# Designing a minibinder for a Fusobacterium YjcQ family protein

Target, the YjcQ family protein: MKDYFVSMYQILKLIEYCSHQDRFDYSLFEEDNLQISDKELKIILKNILNEELITGIILFPNLDGFKAVSPQLTTKGYEYLAENSSMKKAYKIAKEIKGWFPGF

Starting binder: SLEEYRRAFSEIVKKYPTEKVIELYDDFLAVVEQYEQSKNKERGRRRALRYSRLLLEQMKAVVAQ

The two are predicted to dock like this:
Amino acid sequence: MKDYFVSMYQILKLIEYCSHQDRFDYSLFEEDNLQISDKELKIILKNILNEELITGIILFPNLDGFKAVSPQLTTKGYEYLAENSSMKKAYKIAKEIKGWFPGF
Amino acid sequence: SLEEYRRAFSEIVKKYPTEKVIELYDDFLAVVEQYEQSKNKERGRRRALRYSRLLLEQMKAVVAQ
């Protein structure tokens, strides 16, 4: 089972990556890339939104899935990424990062 | 097919251009975009069709109120 906080960190990094691209790449959030289901993704996105870590992600009502409208990390989102860069946790996550983005 | 869904959504939006109906149509357009970007086209197509059906059901429910 994939660790919830690893998934949360990955999702935030992917949203950050997409916020610097001309177009949001939904394929990065597919089950095969994240190793979590669409239902699990919705749960994590809901928590990220409730914690005000991002803007511009809108969850579909009464079904899984979301749409992106100029998504960005907030200051709290960037602070979250910085706090979760602790030596032990960051080492584990950094070993997985190269498979998360196009061109790795 | 997604084209059949597109026509169905368009007909309802034309008849009932309310804020809620337009928002559901925009959600459908996002579902289509996600399918176009999908790396696994077979799984992506099945998901897009399922989401389109659920969104159309929601749109029909909104206009029936």
């Amino acid at each position: 089972m994939k660790d919830y906080f690893v998934s949360m960190y990955q999702i935030l990094k992917l949203i950050e990556y997409c916020s610097h691209q001309d177009r949001f790449d939904y394929s990065l959030f597919e089950e095969d890339n994240l190793q979590i289901s669409d239902k699990e993704l919705k749960i994590i996105l809901k928590n990220i939104l409730n914690e005000e870590l991002i803007t511009g992600i809108i969850l579909f009502p009464n079904l899984d899935g979301f749409k992106a409208v100029s998504p960005q990390l907030t200051t709290k989102g960037y602070e979250y990424l910085a706090e979760n860069s602790s030596m032990k946790k960051a080492y584990k996550i950094a070993k997985e990062i190269k498979g998360w983005f196009p061109g790795f | 097919s997604l084209e059949e869904y597109r026509r169905a959504f368009s007909e309802i939006v034309k008849k009932y251009p309310t804020e809620k109906v337009i928002e559901l149509y925009d959600d459908f357009l996002a579902v289509v975009e996600q399918y176009e970007q999908s790396k696994n086209k077979e799984r992506g197509r099945r998901r897009a069709l399922r989401y389109s059906r659920l969104l159309l059901e929601q749109m029909k429910a909104v206009v029936a109120q």

All structures and outcomes here are computed rather than measured, so real binding may differ.

## 1. Position 26

Q: Binder Asp26, in helix 2, forms a salt bridge with target Lys67. What does p.Asp26Ala do?

A: Predicted binding is much weaker, and the candidate cannot be placed reliably. Alanine lacks the charge to pair with that lysine, a likely cause.

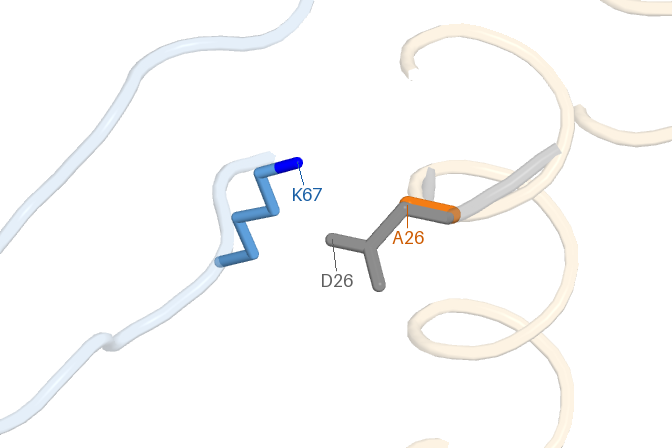
p.Asp26Ala overlaid on the earlier pose near target Lys67, with the old side chain gray, the new one orange and target residues blue. In every panel, a dashed line is a polar contact in that particular model; the discussion ignores those that don't recur across predictions.

## 2. Position 64

Q: Binder Ala64, in helix 3, has no lasting target contact. Does p.Ala64Ser matter?

A: Predicted binding is essentially unchanged. Serine also makes no steady contact, which probably explains this, although binder Gln58 now rests against target Pro61. The starting sequence remains the working design.

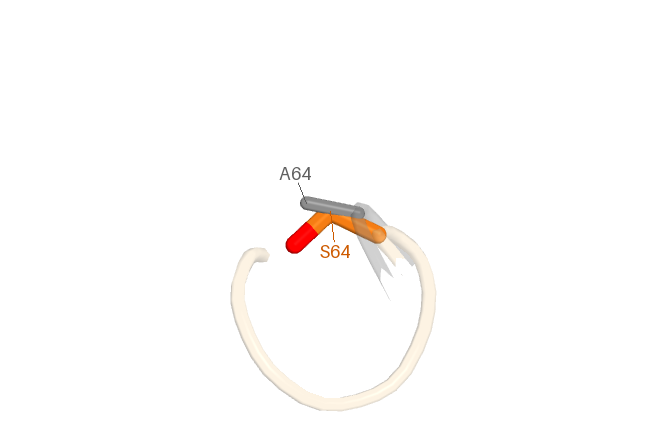
p.Ala64Ser, with no target residue close enough to draw.

## 3. Position 37

Q: Binder Gln37, in helix 2, hydrogen-bonds to the backbone of target Phe24 and Tyr26 and lies against Tyr26. How does p.Gln37Asn fare?

A: It is predicted to weaken binding, and its placement is uncertain. Asparagine keeps the amide but is one carbon shorter, perhaps too short to reach that backbone.

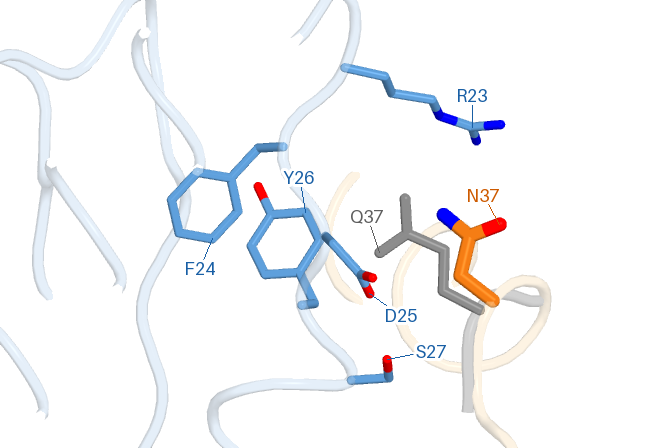
p.Gln37Asn overlaid on the earlier pose near target Arg23, Phe24, Tyr26 and Ser27.

## 4. Position 38

Q: Binder Ser38, in a loop, just grazes target Glu30. What follows from p.Ser38Arg?

A: Predicted binding is far weaker, with no dependable pose. The contacts do not explain this, since arginine could pair with glutamate; the loop may need serine's small size.

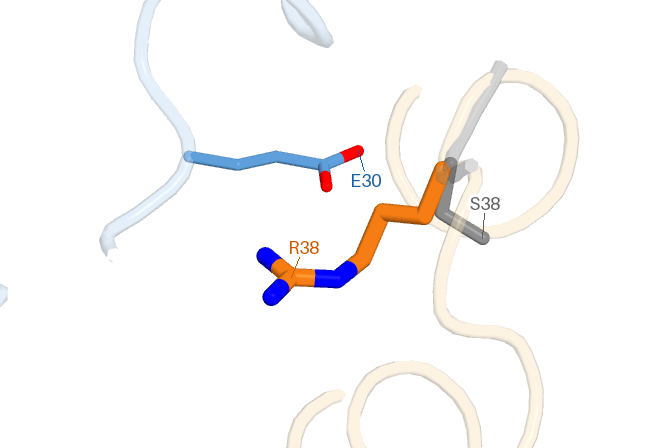
p.Ser38Arg beside target Glu30.

## 5. Position 33

Q: Binder Glu33, in helix 2, pairs with target Arg23 and touches Tyr26. What is the effect of p.Glu33Lys?

A: The substitution is predicted to weaken binding and leaves the docking in doubt. Reversing the charge probably turns attraction to the arginine into repulsion.

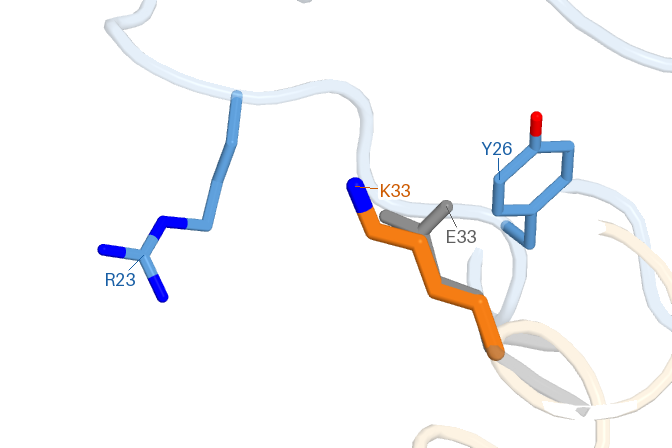
p.Glu33Lys beside target Arg23 and Tyr26.

## 6. Position 43

Q: Binder Arg43, in helix 3, makes a salt bridge with target Asp32. What about p.Arg43Lys?

A: Predicted binding is stronger, and this candidate becomes the working design. Lysine keeps the same bridge, so the contacts leave the gain unexplained.

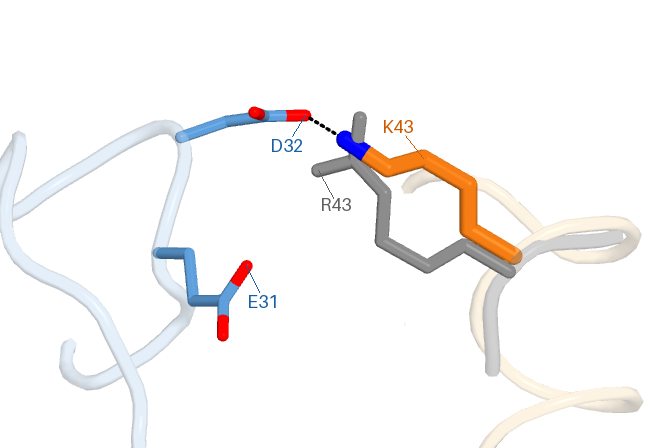
p.Arg43Lys beside target Glu31 and Asp32.

## 7. Positions 27 and 30

Q: In binder helix 2, Asp27 touches target Phe60 and pairs with Lys67, while Ala30 rests on that lysine. How do p.Asp27Phe and p.Ala30Thr perform together?

A: The pair is predicted to strengthen binding, and both are kept. Binder Phe27 gives up the salt bridge but lies against target Ile58, Phe60, Pro61 and Lys67; binder Thr30 meets target Tyr26, Phe60 and Lys67. Covering more of this largely nonpolar patch probably helps, though neither substitution can be credited alone.

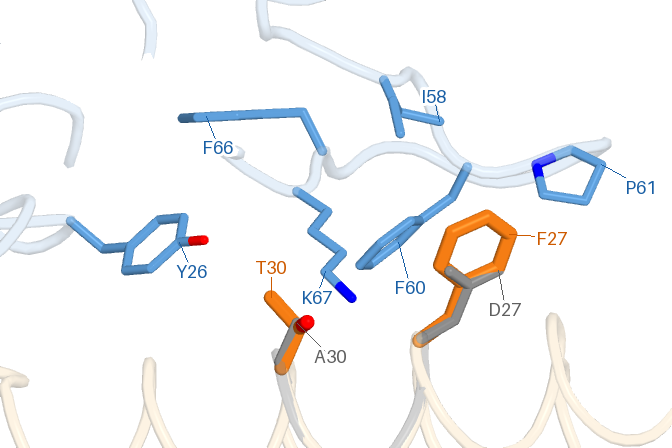
p.Asp27Phe and p.Ala30Thr among target Tyr26, Ile58, Phe60, Pro61, Phe66 and Lys67.

## 8. Position 22

Q: Binder Ile22, in helix 2, makes no persistent contact with the target. What comes of p.Ile22Lys?

A: Predicted binding is stronger, so the working design takes the lysine. It makes no steady contact either, and the interface offers no explanation.

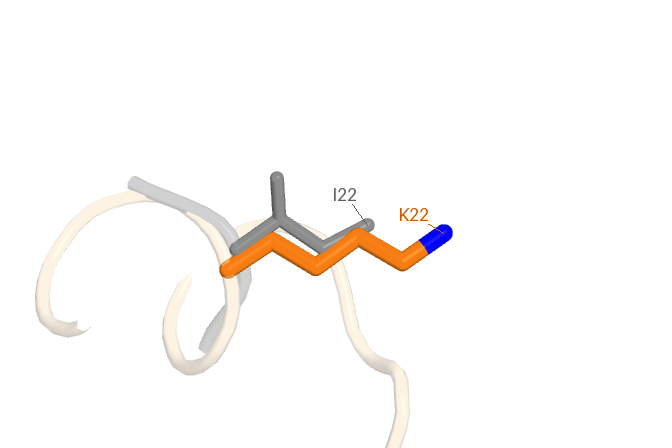
p.Ile22Lys, with no target residue near enough to show.

## 9. Position 58

Q: Binder Gln58, in helix 3, touches target Pro61 and hydrogen-bonds to its backbone. How does p.Gln58Glu compare?

A: Predicted binding is about the same, and glutamine stays. Glutamate bonds to target Asn62 instead, apparently an even trade.

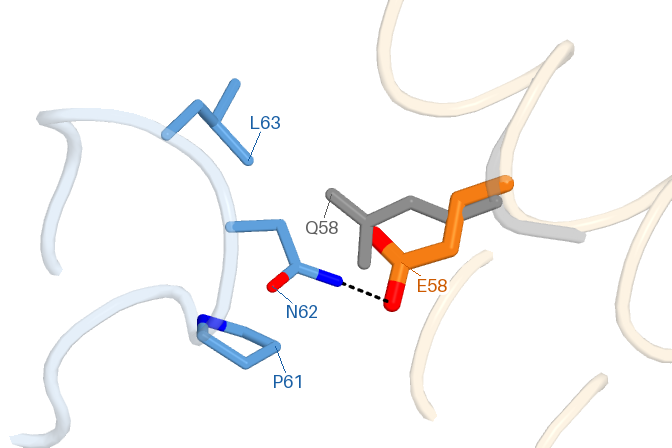
p.Gln58Glu beside target Pro61, Asn62 and Leu63.

## 10. Position 43

Q: Binder Lys43 pairs with target Asp32. What happens with p.Lys43Asn?

A: This candidate is predicted to weaken binding. Short, neutral asparagine only brushes the aspartate, suggesting that the site needs the reach and positive charge shared by lysine and arginine.

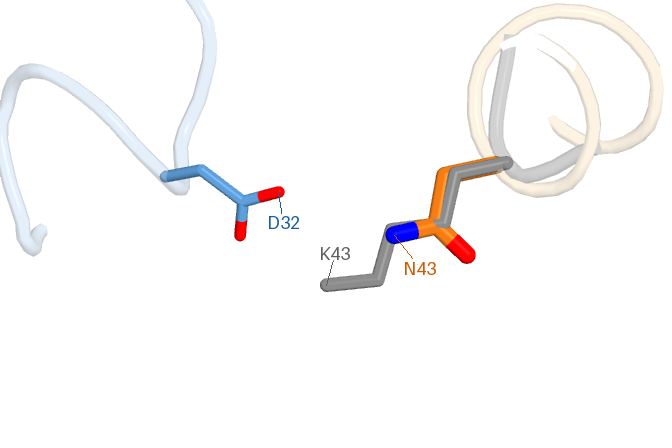
p.Lys43Asn beside target Asp32.

## 11. Position 30

Q: Binder Thr30 sits against target Tyr26, Phe60 and Lys67. Does p.Thr30Val change anything?

A: Predicted binding holds level, and threonine is retained. Valine meets the same residues, so the branched shape probably matters more than the hydroxyl.

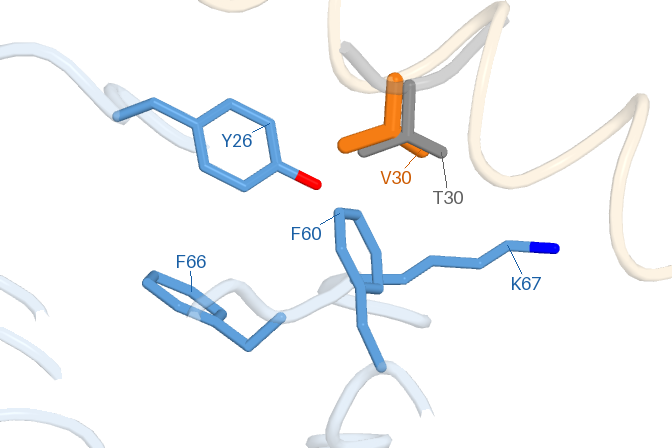
p.Thr30Val among target Tyr26, Phe60, Phe66 and Lys67.

## 12. Positions 38 and 39

Q: In the binder's loop, Ser38 skims target Glu30, while Lys39 touches target Ser27 and bonds to Glu30 through its own backbone. What do p.Ser38Asn and p.Lys39Leu do together?

A: They are predicted to weaken binding greatly, and no trustworthy pose emerges. A disturbed loop or the lost positive charge could be responsible, but the two effects cannot be separated.

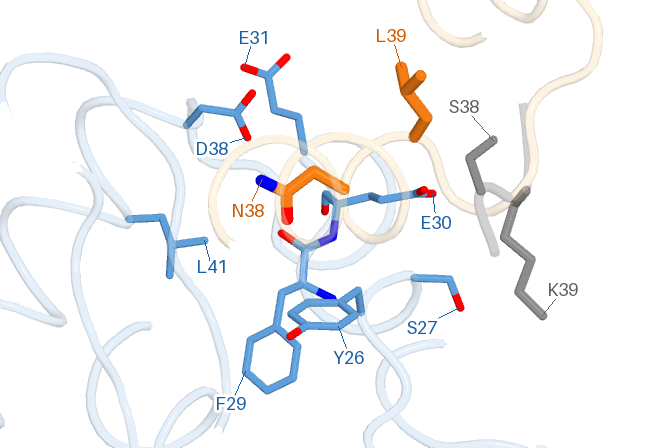
p.Ser38Asn and p.Lys39Leu overlaid on the earlier pose near target Tyr26, Ser27, Glu30 and Asp38.

## 13. Position 40

Q: Binder Asn40, in the same loop, has no stable target contact. How does p.Asn40Arg turn out?

A: Predicted binding is much weaker, and the binder's position is unresolved. No lost contact accounts for this; asparagine may help shape the turn into helix 3.

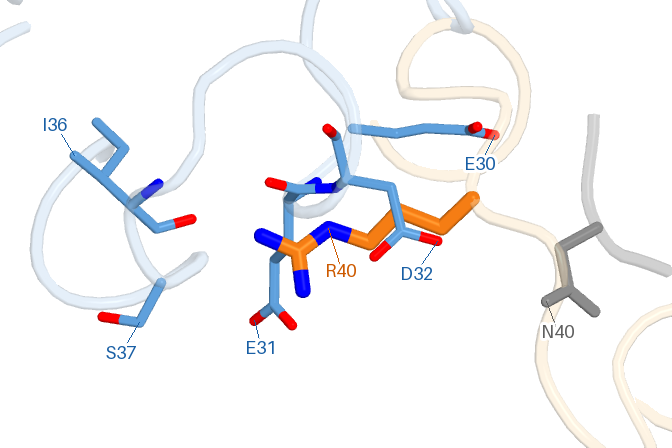
p.Asn40Arg overlaid on the earlier pose near target Glu30, Glu31 and Asp32.

## 14. Position 47

Q: Binder Arg47, in helix 3, forms a salt bridge with target Asp38. What results from p.Arg47Tyr?

A: Tyrosine is predicted to weaken binding sharply, leaving no reliable arrangement. A neutral ring is probably a poor replacement for a positive charge facing this acidic surface.

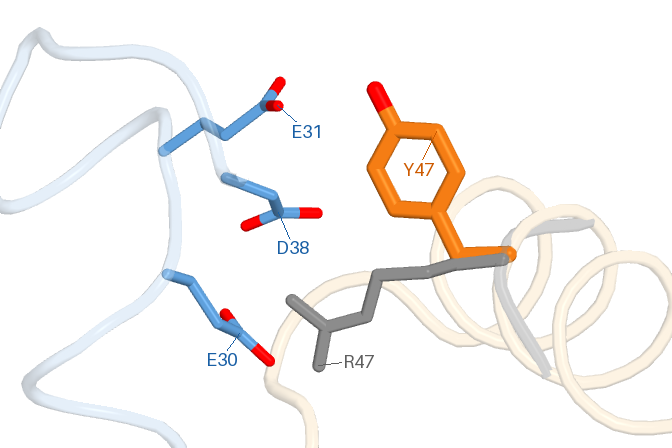
p.Arg47Tyr overlaid on the earlier pose near target Glu30, Glu31 and Asp38.

## 15. Position 51

Q: Binder Tyr51, in helix 3, hydrogen-bonds to target Asp38 and lies against Leu63 and Asp64. What does p.Tyr51Arg bring?

A: Predicted binding is stronger, and the substitution joins the working design. Arginine forms salt bridges with target Asp38 and Asp64, still touches Leu63 and Asp64, and bonds to the Asp64 backbone. Binder Arg47 switches from target Asp38 to Glu30, and binder Arg50 pairs with target Asp64. This wider network of opposite charges likely explains the gain.

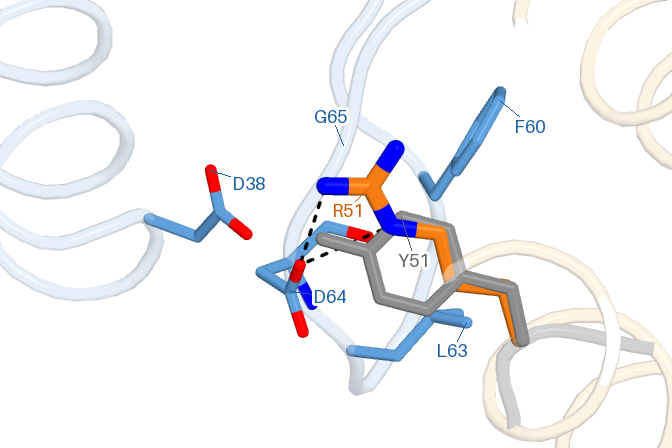
p.Tyr51Arg among target Asp38, Phe60, Leu63, Asp64 and Gly65.

## 16. Position 55

Q: Binder Leu55, in helix 3, rests against target Leu63. How does p.Leu55His do?

A: Predicted binding is far weaker. Histidine holds no steady contact, and the pose shifts. Binder Glu33 loses target Arg23, binder Arg51 loses its bond to the target Asp64 backbone, and binder Gln58 no longer rests on target Pro61. The nonpolar contact between leucines probably helps seat the whole binder.

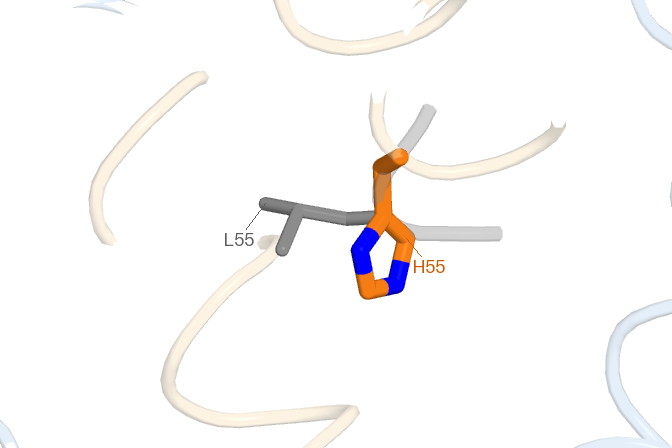
p.Leu55His, with the old binder overlaid on the new pose and no target residue close enough to draw.

## The resulting design

Candidate 15 is the best overall, carrying p.Ile22Lys, p.Asp27Phe, p.Ala30Thr, p.Arg43Lys and p.Tyr51Arg. Its predicted binding is much stronger than that of the starting binder, and its interface is modelled with confidence.

Final binder: SLEEYRRAFSEIVKKYPTEKVKELYDFFLTVVEQYEQSKNKEKGRRRALRRSRLLLEQMKAVVAQ

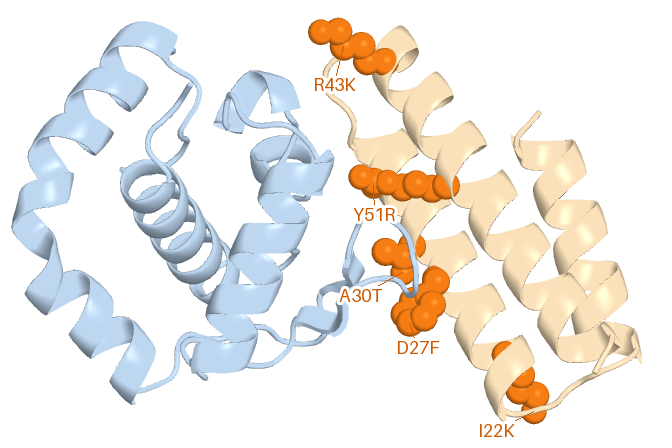
The whole final complex, with the target pale blue, the binder pale orange and side chains that differ from the start as orange spheres.

## What the target wants

The predictions favor nonpolar cover for target Ile58, Phe60, Pro61 and Leu63. Binder Phe27, threonine or valine at 30, Val31, Leu54 and Leu55 supply it.

They also favor long, positive side chains on helix 3. Binder Lys43 meets target Asp32, while binder Arg47, Arg50 and Arg51 share target Glu30, Asp38 and Asp64. On helix 2, binder Glu33 complements target Arg23, and binder Gln34 and Gln37 bond to the target's backbone. Binder position 58 accepts glutamine or glutamate, and lysine is preferred to isoleucine at 22 for unclear reasons.

In the binder, the predictions argue against shortening Gln37, reversing the charge at 33, neutral residues at 43 or 47, and histidine at 55. Asp26 is best kept, although its starting salt bridge is not among the final contacts. So is the loop of Ser38, Lys39 and Asn40, where every candidate tried is predicted to weaken binding greatly.